A tryptophan, the only one in the target, sits on a helix in the site this nanobody is modelled to occupy. The target is an arginine transporter from Rhodobacterales. Every structure and binding outcome described here is computed, not measured.

Target sequence: MRFPLIAATAALILTTAVAAEAGPVSRACLASDSKARSYALCRCLQQVANQTLDRSDQRLAAKIFRKPQMAQDIKMSDSRSHEVFWTKYKSFGATASRSCS

Starting nanobody: EVQLVESGGGVVQPGRSLRLSCAASGFTFSKSNMHWVRQAPGKGLEWIGNIDKGRIKTYNPSLKSLVTISRDDSTNTLYLQMNSLRAEDTAIYYCARSEVPSGLNSLFYFLDSWGKGTLVTVSS

Structure prediction before any mutation:
């Protein structure tokens, strides 16, 4: 196998793994006081967040990760943007529950 | 309106046992995933465990030998039994509910309804 595909794909895989770990959801997960947190779980949550939440949603999700009782406030909010976010956040949670457990 | 009301807290001596209750209303309790979470003074939230609608229980591994969660669907009540209490078990204990499936049992990021909590003080 003298063709170049193997070397290029290996380098790309390493760079994407590092980038995924550095996102706002993974950072909030790692900063939490939860005893169940791990690098693997927090990385998985960020990967699911990348598939289900846009950048502003991920920043709001990170706030919930730092202050979990805020989720009740957002769920109960009359704000249209919070209603839209909550629907996406539940989908994020359901996907994470299947993928990261 | 969802309501969760914890009770049974108070001052207890180390080594004693205590049972906390959570009275639930405003939703179909028998179909809900229920959780206990605590917060010691000056500390972050610590997940204790959950019990799902099928009565499958999952616990924080560091607390598993000290706690038992149960539910009584006929009275809409969630229970936490705590044994061999230590000073480090001093905390506000919260009852909580999640609308999200219980695949991430050790996380509390998806708990959307919370009680006001009941204070347990373990003091010698």
């Amino acid at each position: 196998m003298r063709f170049p595909l193997i070397a290029a794909t290996a380098a790309l895989i390493l760079t994407t793994a590092v980038a995924a770990e550095a996102g706002p959801v993974s950072r909030a997960c790692l900063a939490s006081d939860s005893k169940a947190r791990s690098y693997a779980l927090c990385r998985c949550l960020q990967q699911v967040a990348n598939q289900t939440l846009d950048r502003s949603d991920q920043r709001l999700a990170a706030k919930i990760f730092r202050k979990p009782q805020m989720a009740q406030d957002i769920k109960m909010s009359d704000s249209r943007s919070h209603e839209v976010f909550w629907t996406k956040y539940k989908s994020f949670g359901a996907t994470a529950s299947r993928s990261c457990s | 309106e969802v309501q969760l009301v914890e009770s049974g807290g108070g001052v207890v001596q180390p080594g004693r046992s205590l049972r906390l209750s959570c009275a639930a209303s405003g939703f179909t309790f028998s179909k809900s995933n229920m959780h206990w979470v605590r917060q010691a003074p000056g500390k972050g939230l610590e997940w204790i465990g959950n019990i799902d609608k099928g009565r499958i229980k999952t616990y924080n591994p560091s607390l598993k030998s000290l706690v038992t969660i149960s539910r009584d669907d006929s009275t809409n009540t969630l229970y936490l039994q705590m044994n061999s209490l230590r000073a480090e078990d001093t905390a506000i204990y919260y009852c909580a509910r999640s609308e999200v499936p219980s695949g991430l049992n050790s996380l509390f990021y998806f708990l959307d309804s919370w009680g006001k909590g009941t204070l347990v003080t373990v003091s010698s």

Numbering runs sequentially along each chain, not by an antibody scheme. The tryptophan is target W86, and the binder approaches the site mainly through its CDR3 loop, where all the mutations lie. Each variant is built on the best design so far, the incumbent, and compared with it.

## Leucine at 112

Where does the D112L variant stand relative to the incumbent? Far behind in predicted binding. Binder D112 lies against target W86 and K75, forming a salt bridge with the lysine. Leucine cannot pair with that charge, but the variant yields no reliable pose, so the cause is uncertain.

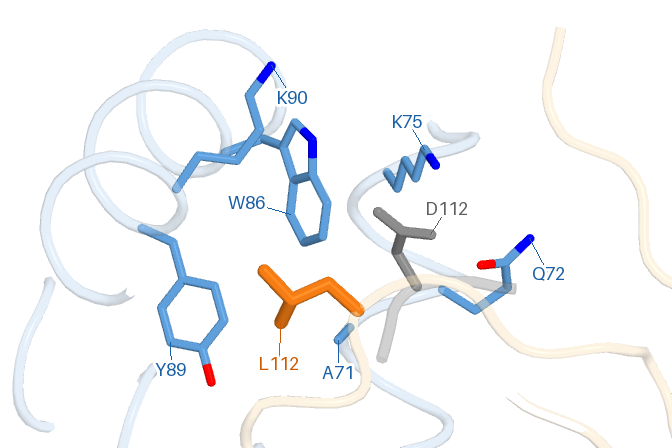
D112L near target K75 and W86, with the old side chain gray, the new one orange and target residues blue. Each close-up shows one of several predicted models, with close polar atoms joined by dashes; the text counts only contacts that most of the models share.

## Leucine at 110

Does F110L make this a better binder? No, it is predicted to be a worse one. Binder F110 rests on target Y89, F92 and G93 along one helix, whereas leucine keeps only G93. The broad ring probably covers that surface better.

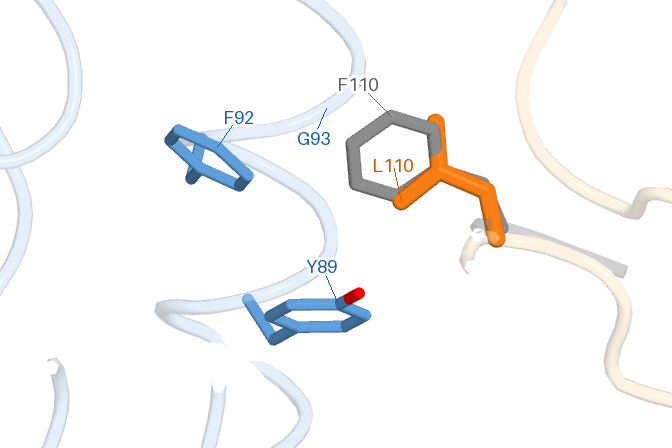
F110L beside target Y89, F92 and G93.

## Tryptophan at 101

Suppose P101W were present: would binding be poorer? No, it is modelled as about as good as before. The proline contacts target A94 and makes a backbone hydrogen bond to target S97, while tryptophan only grazes S97. Those contacts seem dispensable, but the swap brings no gain and is not kept.

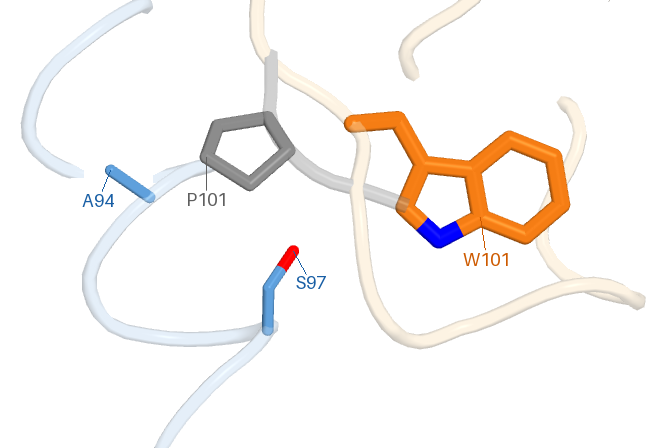
P101W near target A94 and S97.

## Positions 104, 106 and 112

Does L104Y/S106G/D112F make this a weaker binder? Yes, weaker by prediction. Binder L104 fits against target A96, S97 and C100, which tyrosine merely brushes, and glycine gives up the faint contacts of binder S106. Phenylalanine at 112 meets target W86 and Y89 but forfeits the salt bridge to K75.

Elsewhere, binder F110 gains target A96 and binder P101 loses its hydrogen bond. No single mutation can be blamed.

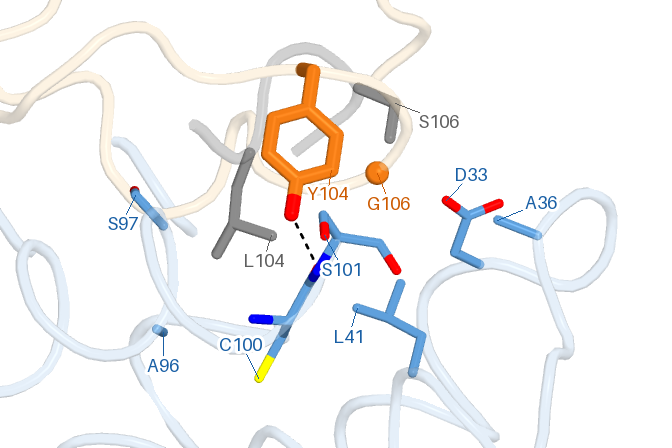
L104Y and S106G, with target A36, A96, S97 and C100.

## Positions 102 and 109

What happens to binding in the S102L/Y109F variant? It is predicted to go up, and this becomes the incumbent. Without its hydroxyl, binder residue 109 loses a hydrogen bond to target S32. The ring, however, now nestles against target C29, S32 and L45 as well as F65, and the backbone hydrogen bond to target Y89 survives.

Leucine at 102 lightly touches target G93 and S97, where serine had no lasting contact. Fuller ring packing may explain the gain, but the two mutations are not separated.

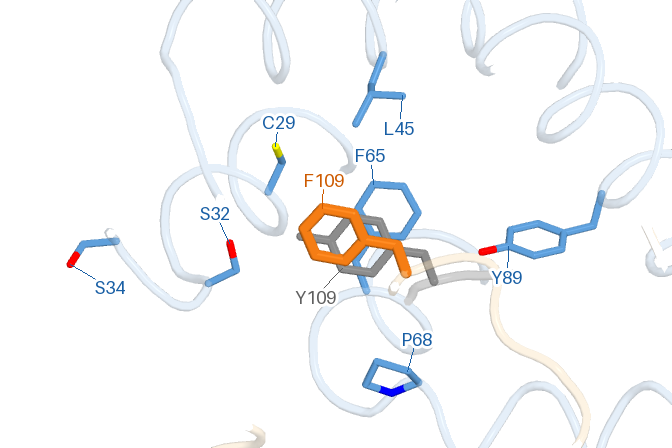
Y109F among target C29, S32, L45 and F65.

## Isoleucine at 108

Where does the F108I variant stand against the incumbent? Ahead in computed binding, so it is carried forward. The side chain trades target P68 for S34 in a target loop, and binder framework residue E46 gains contact with target K35. The smaller, branched residue may let the binder settle closer to that loop.

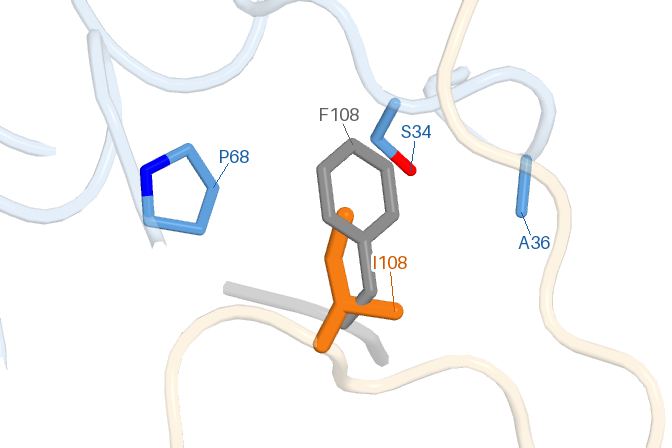
F108I with target S34, A36 and P68.

## Tyrosine at 110

Does F110Y improve the binder? No, it is predicted to be far worse. In the incumbent, F110 is surrounded by target L45, F65, Y89, F92, G93 and A96. This largely nonpolar pocket may offer a hydroxyl neither room nor a partner, though there is no dependable pose to confirm that.

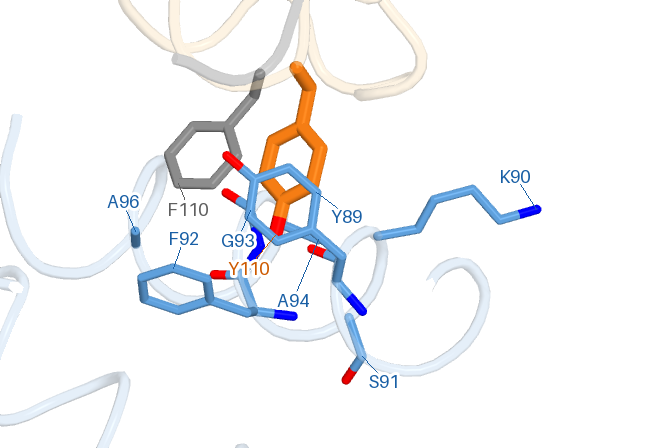
F110Y laid onto the earlier design's pose, near target Y89, F92, G93 and A96.

## Tyrosine at 100

If V100Y were present, would the binder be poorer? No, it is expected to be about as good, and the incumbent stays. Valine contacts target K90, G93 and A94, while tyrosine keeps only A94. Binder E46 and E99 lose their respective salt bridges to target K35 and K75, and E99 stops packing against K90. The contacts do not explain why this costs so little.

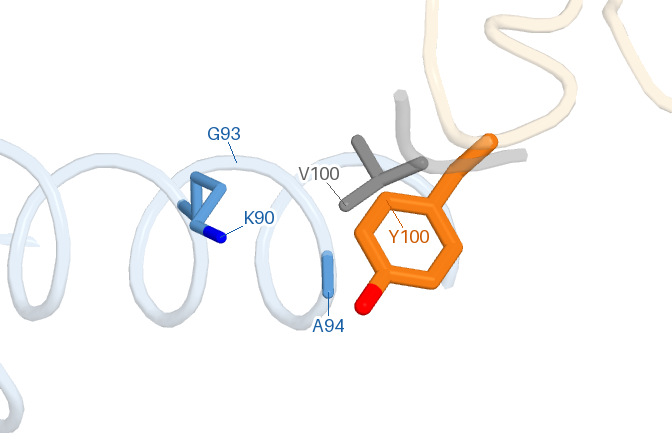
V100Y beside target K90, G93 and A94.

## Positions 100, 110 and 112

Does V100T/F110L/D112E weaken binding? Yes, greatly, according to the prediction. Threonine gives up valine's packing and only skims target S97. Leucine no longer reaches target L45, F65 or A96. Glutamate keeps target W86 but loses K75, despite having the same charge as aspartate. Binder E99 also parts from target K90, so several losses probably add up.

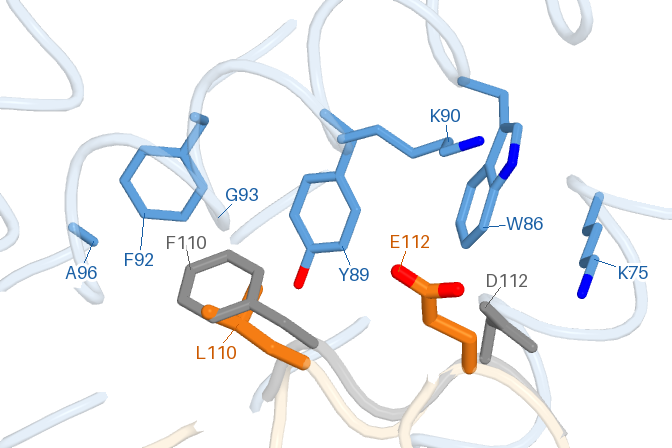
F110L and D112E, with target K75, W86, Y89 and F92.

## Positions 102, 109 and 113

What becomes of binding with L102Y/F109G/S113T? It is expected to fall sharply. Binder positions 102 and 113 make only glancing contacts before and after. Glycine at 109 retains the backbone hydrogen bond to target Y89 but loses all the ring's packing on target C29, S32, S34, L45, F65 and P68. The missing ring is the likeliest cause, although salt bridges to target K35 and K90 also disappear.

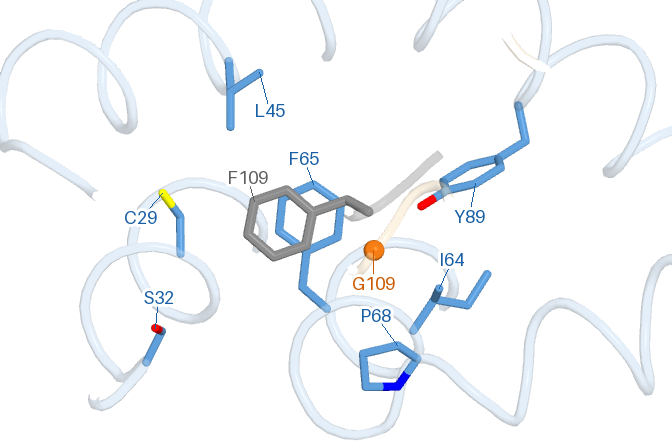
F109G among target C29, S32, L45, F65 and P68.

## Leucine at 110 in a new setting

Where does F110L stand against the present incumbent? Behind it in predicted binding. Leucine holds target Y89, F92 and G93 but lets go of L45, F65 and A96. Binder E46 also loses target K35, and binder F109 loses target C29. Being hydrophobic is apparently not enough, since leucine falls short in both backgrounds.

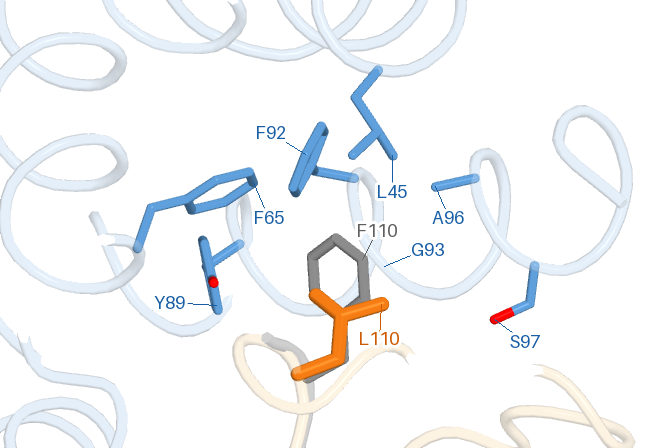
F110L with target L45, F65, Y89, F92 and A96.

## Tyrosine at 105

Does N105Y make a better binder? No, modelled binding is much the same, and asparagine stays. Either side chain rests on S101, the target's last residue. The salt bridge from binder D112 to target K75 drops out at no evident cost, suggesting that it is not the whole of the aspartate's value.

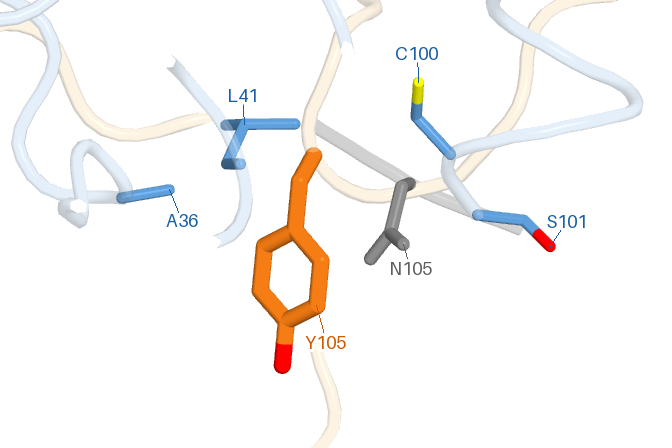
N105Y near target C100 and S101.

## Serine at 109

Suppose the binder carried F109S: would it be poorer? Yes, far poorer in the prediction. Serine preserves the backbone hydrogen bond to target Y89, but of the ring's packing partners only target F65 remains. Binder L107 picks up target L45, while binder F110 loses target A96. This lone mutation shows that the side chain at 109 matters, probably by filling space.

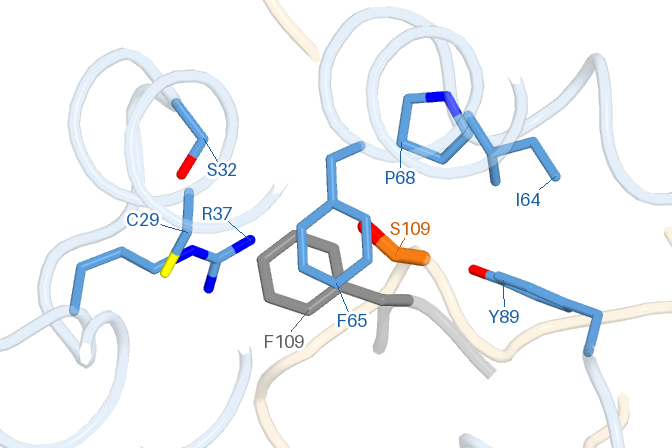
F109S with target C29, S32, F65 and Y89.

## Positions 105 and 112

Does N105T/D112I make the binder weaker? Yes, it is computed to be much weaker. Threonine loses hold of target S101. Isoleucine lies against target A71 and W86 but abandons K75. Binder E99 also loses target K90, and the binder's framework L45 leaves target P68. The result echoes D112L, though N105T may share the blame.

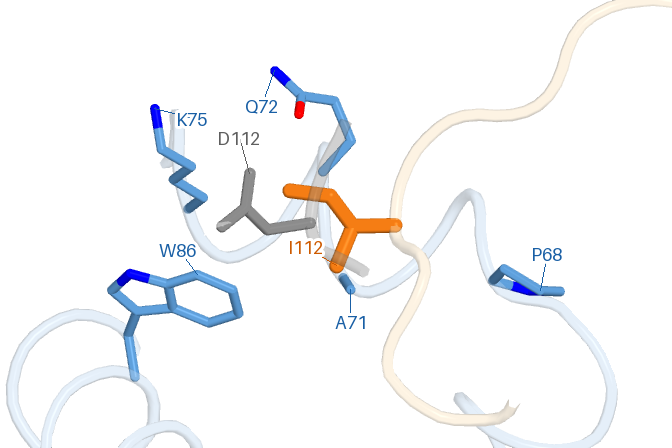
D112I beside target A71, K75 and W86.

## Positions 100 and 109

What happens to binding in the V100Y/F109M variant? It is predicted to go down. Tyrosine keeps valine's contacts and adds a hydrogen bond to the backbone of target K90. Methionine retains only target F65 and the backbone bond to Y89, and binder E46 and E99 lose salt bridges to target K35 and K75. Since V100Y alone is neutral, the flexible methionine is probably a poor substitute for a flat ring.

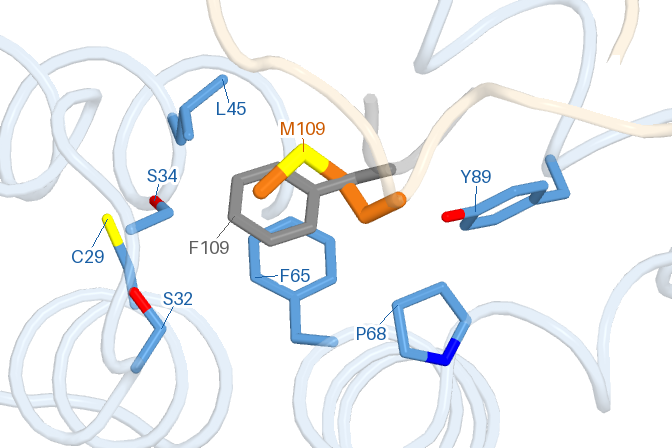
F109M among target S32, L45, F65 and P68.

## Isoleucine at 100

How does the V100I variant compare with the incumbent? It is about level in predicted binding and is not kept. Isoleucine touches target K90, G93 and A94 just as valine does, so its extra carbon seems to add nothing.

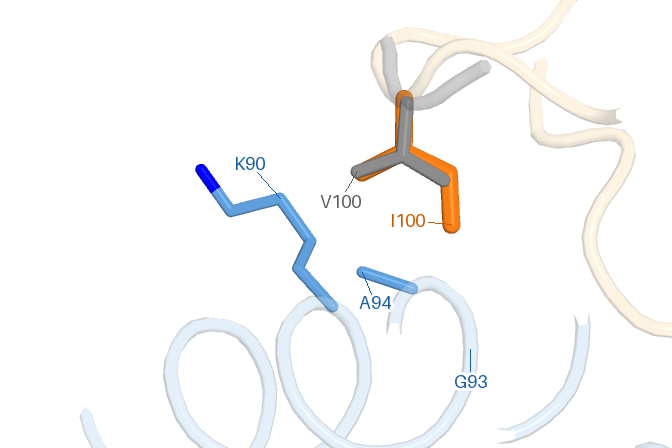
V100I beside target K90, G93 and A94.

## Positions 106, 107 and 109

Does S106L/L107S/F109Y make this a better binder? Yes, it is predicted to, and it becomes the incumbent. Binder S106 only grazes target A36, but leucine there reaches target L41, S97 and C100. It takes over the L41 and S97 contacts of binder L107, whose replacement serine makes no stable contact.

Tyrosine at 109 restores the hydrogen bond to target S32 while keeping much of the ring's packing. Binder Q39 gains a hydrogen bond to target D33 and binder N105 meets target A36, though binder V100 and F110 lose target A94 and A96, respectively. The credit belongs to the combination.

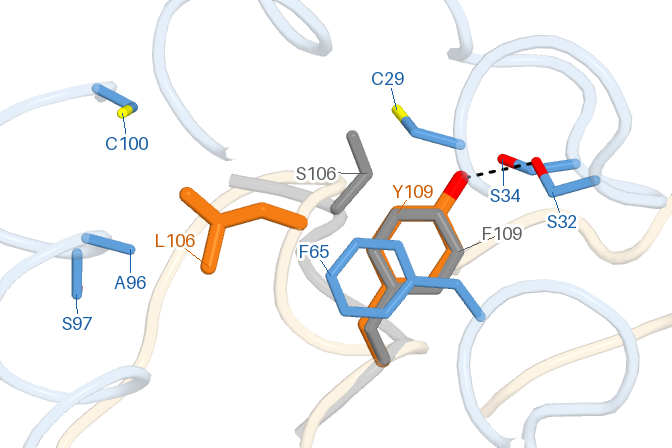
F109Y and S106L, with target S32, F65, S97 and C100.

## What the target wants

The best design overall carries S102L/S106L/L107S/F108I, with position 109 back at its original tyrosine. Its interface is modelled with confidence, and it is predicted to bind far better than the starting nanobody.

Final sequence: EVQLVESGGGVVQPGRSLRLSCAASGFTFSKSNMHWVRQAPGKGLEWIGNIDKGRIKTYNPSLKSLVTISRDDSTNTLYLQMNSLRAEDTAIYYCARSEVPLGLNLSIYFLDSWGKGTLVTVSS

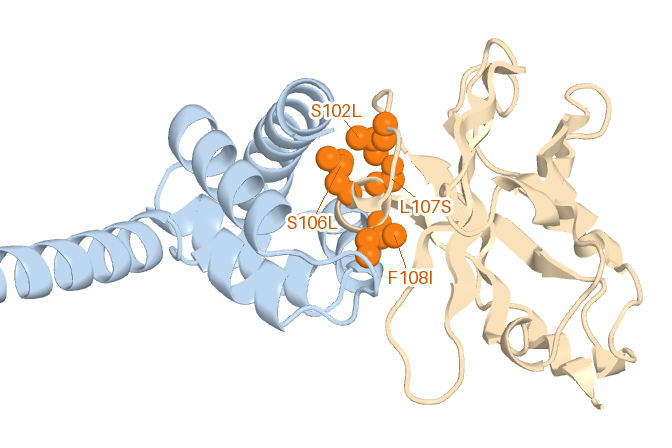
The final complex, with the target pale blue, the binder pale orange and side chains that differ from the start as orange spheres.

The predictions favor two neighboring aromatic rings on the binder: phenylalanine or tyrosine at 109, against target S32, L45, F65 and P68, and phenylalanine at 110, against target F65, Y89, F92 and G93. They also favor aspartate at 112 beside target K75 and W86, even though its salt bridge is absent from the final model, where binder E99 pairs with target K75 and K90.

Around this core, they favor isoleucine at 108 against target S34 and, as part of a combination, leucine at 106 facing target L41, S97 and C100. The binder's framework helps too, with Q39, L45 and E46 meeting the target loop at D33 and K35, and binder W114 meeting target P68, Q69 and Q72.

Binder positions 100, 101 and 105 accept the larger residues tried without predicted benefit. The changes to avoid are removing the ring at 109, putting leucine or tyrosine at 110, and replacing D112, especially with a hydrophobic side chain.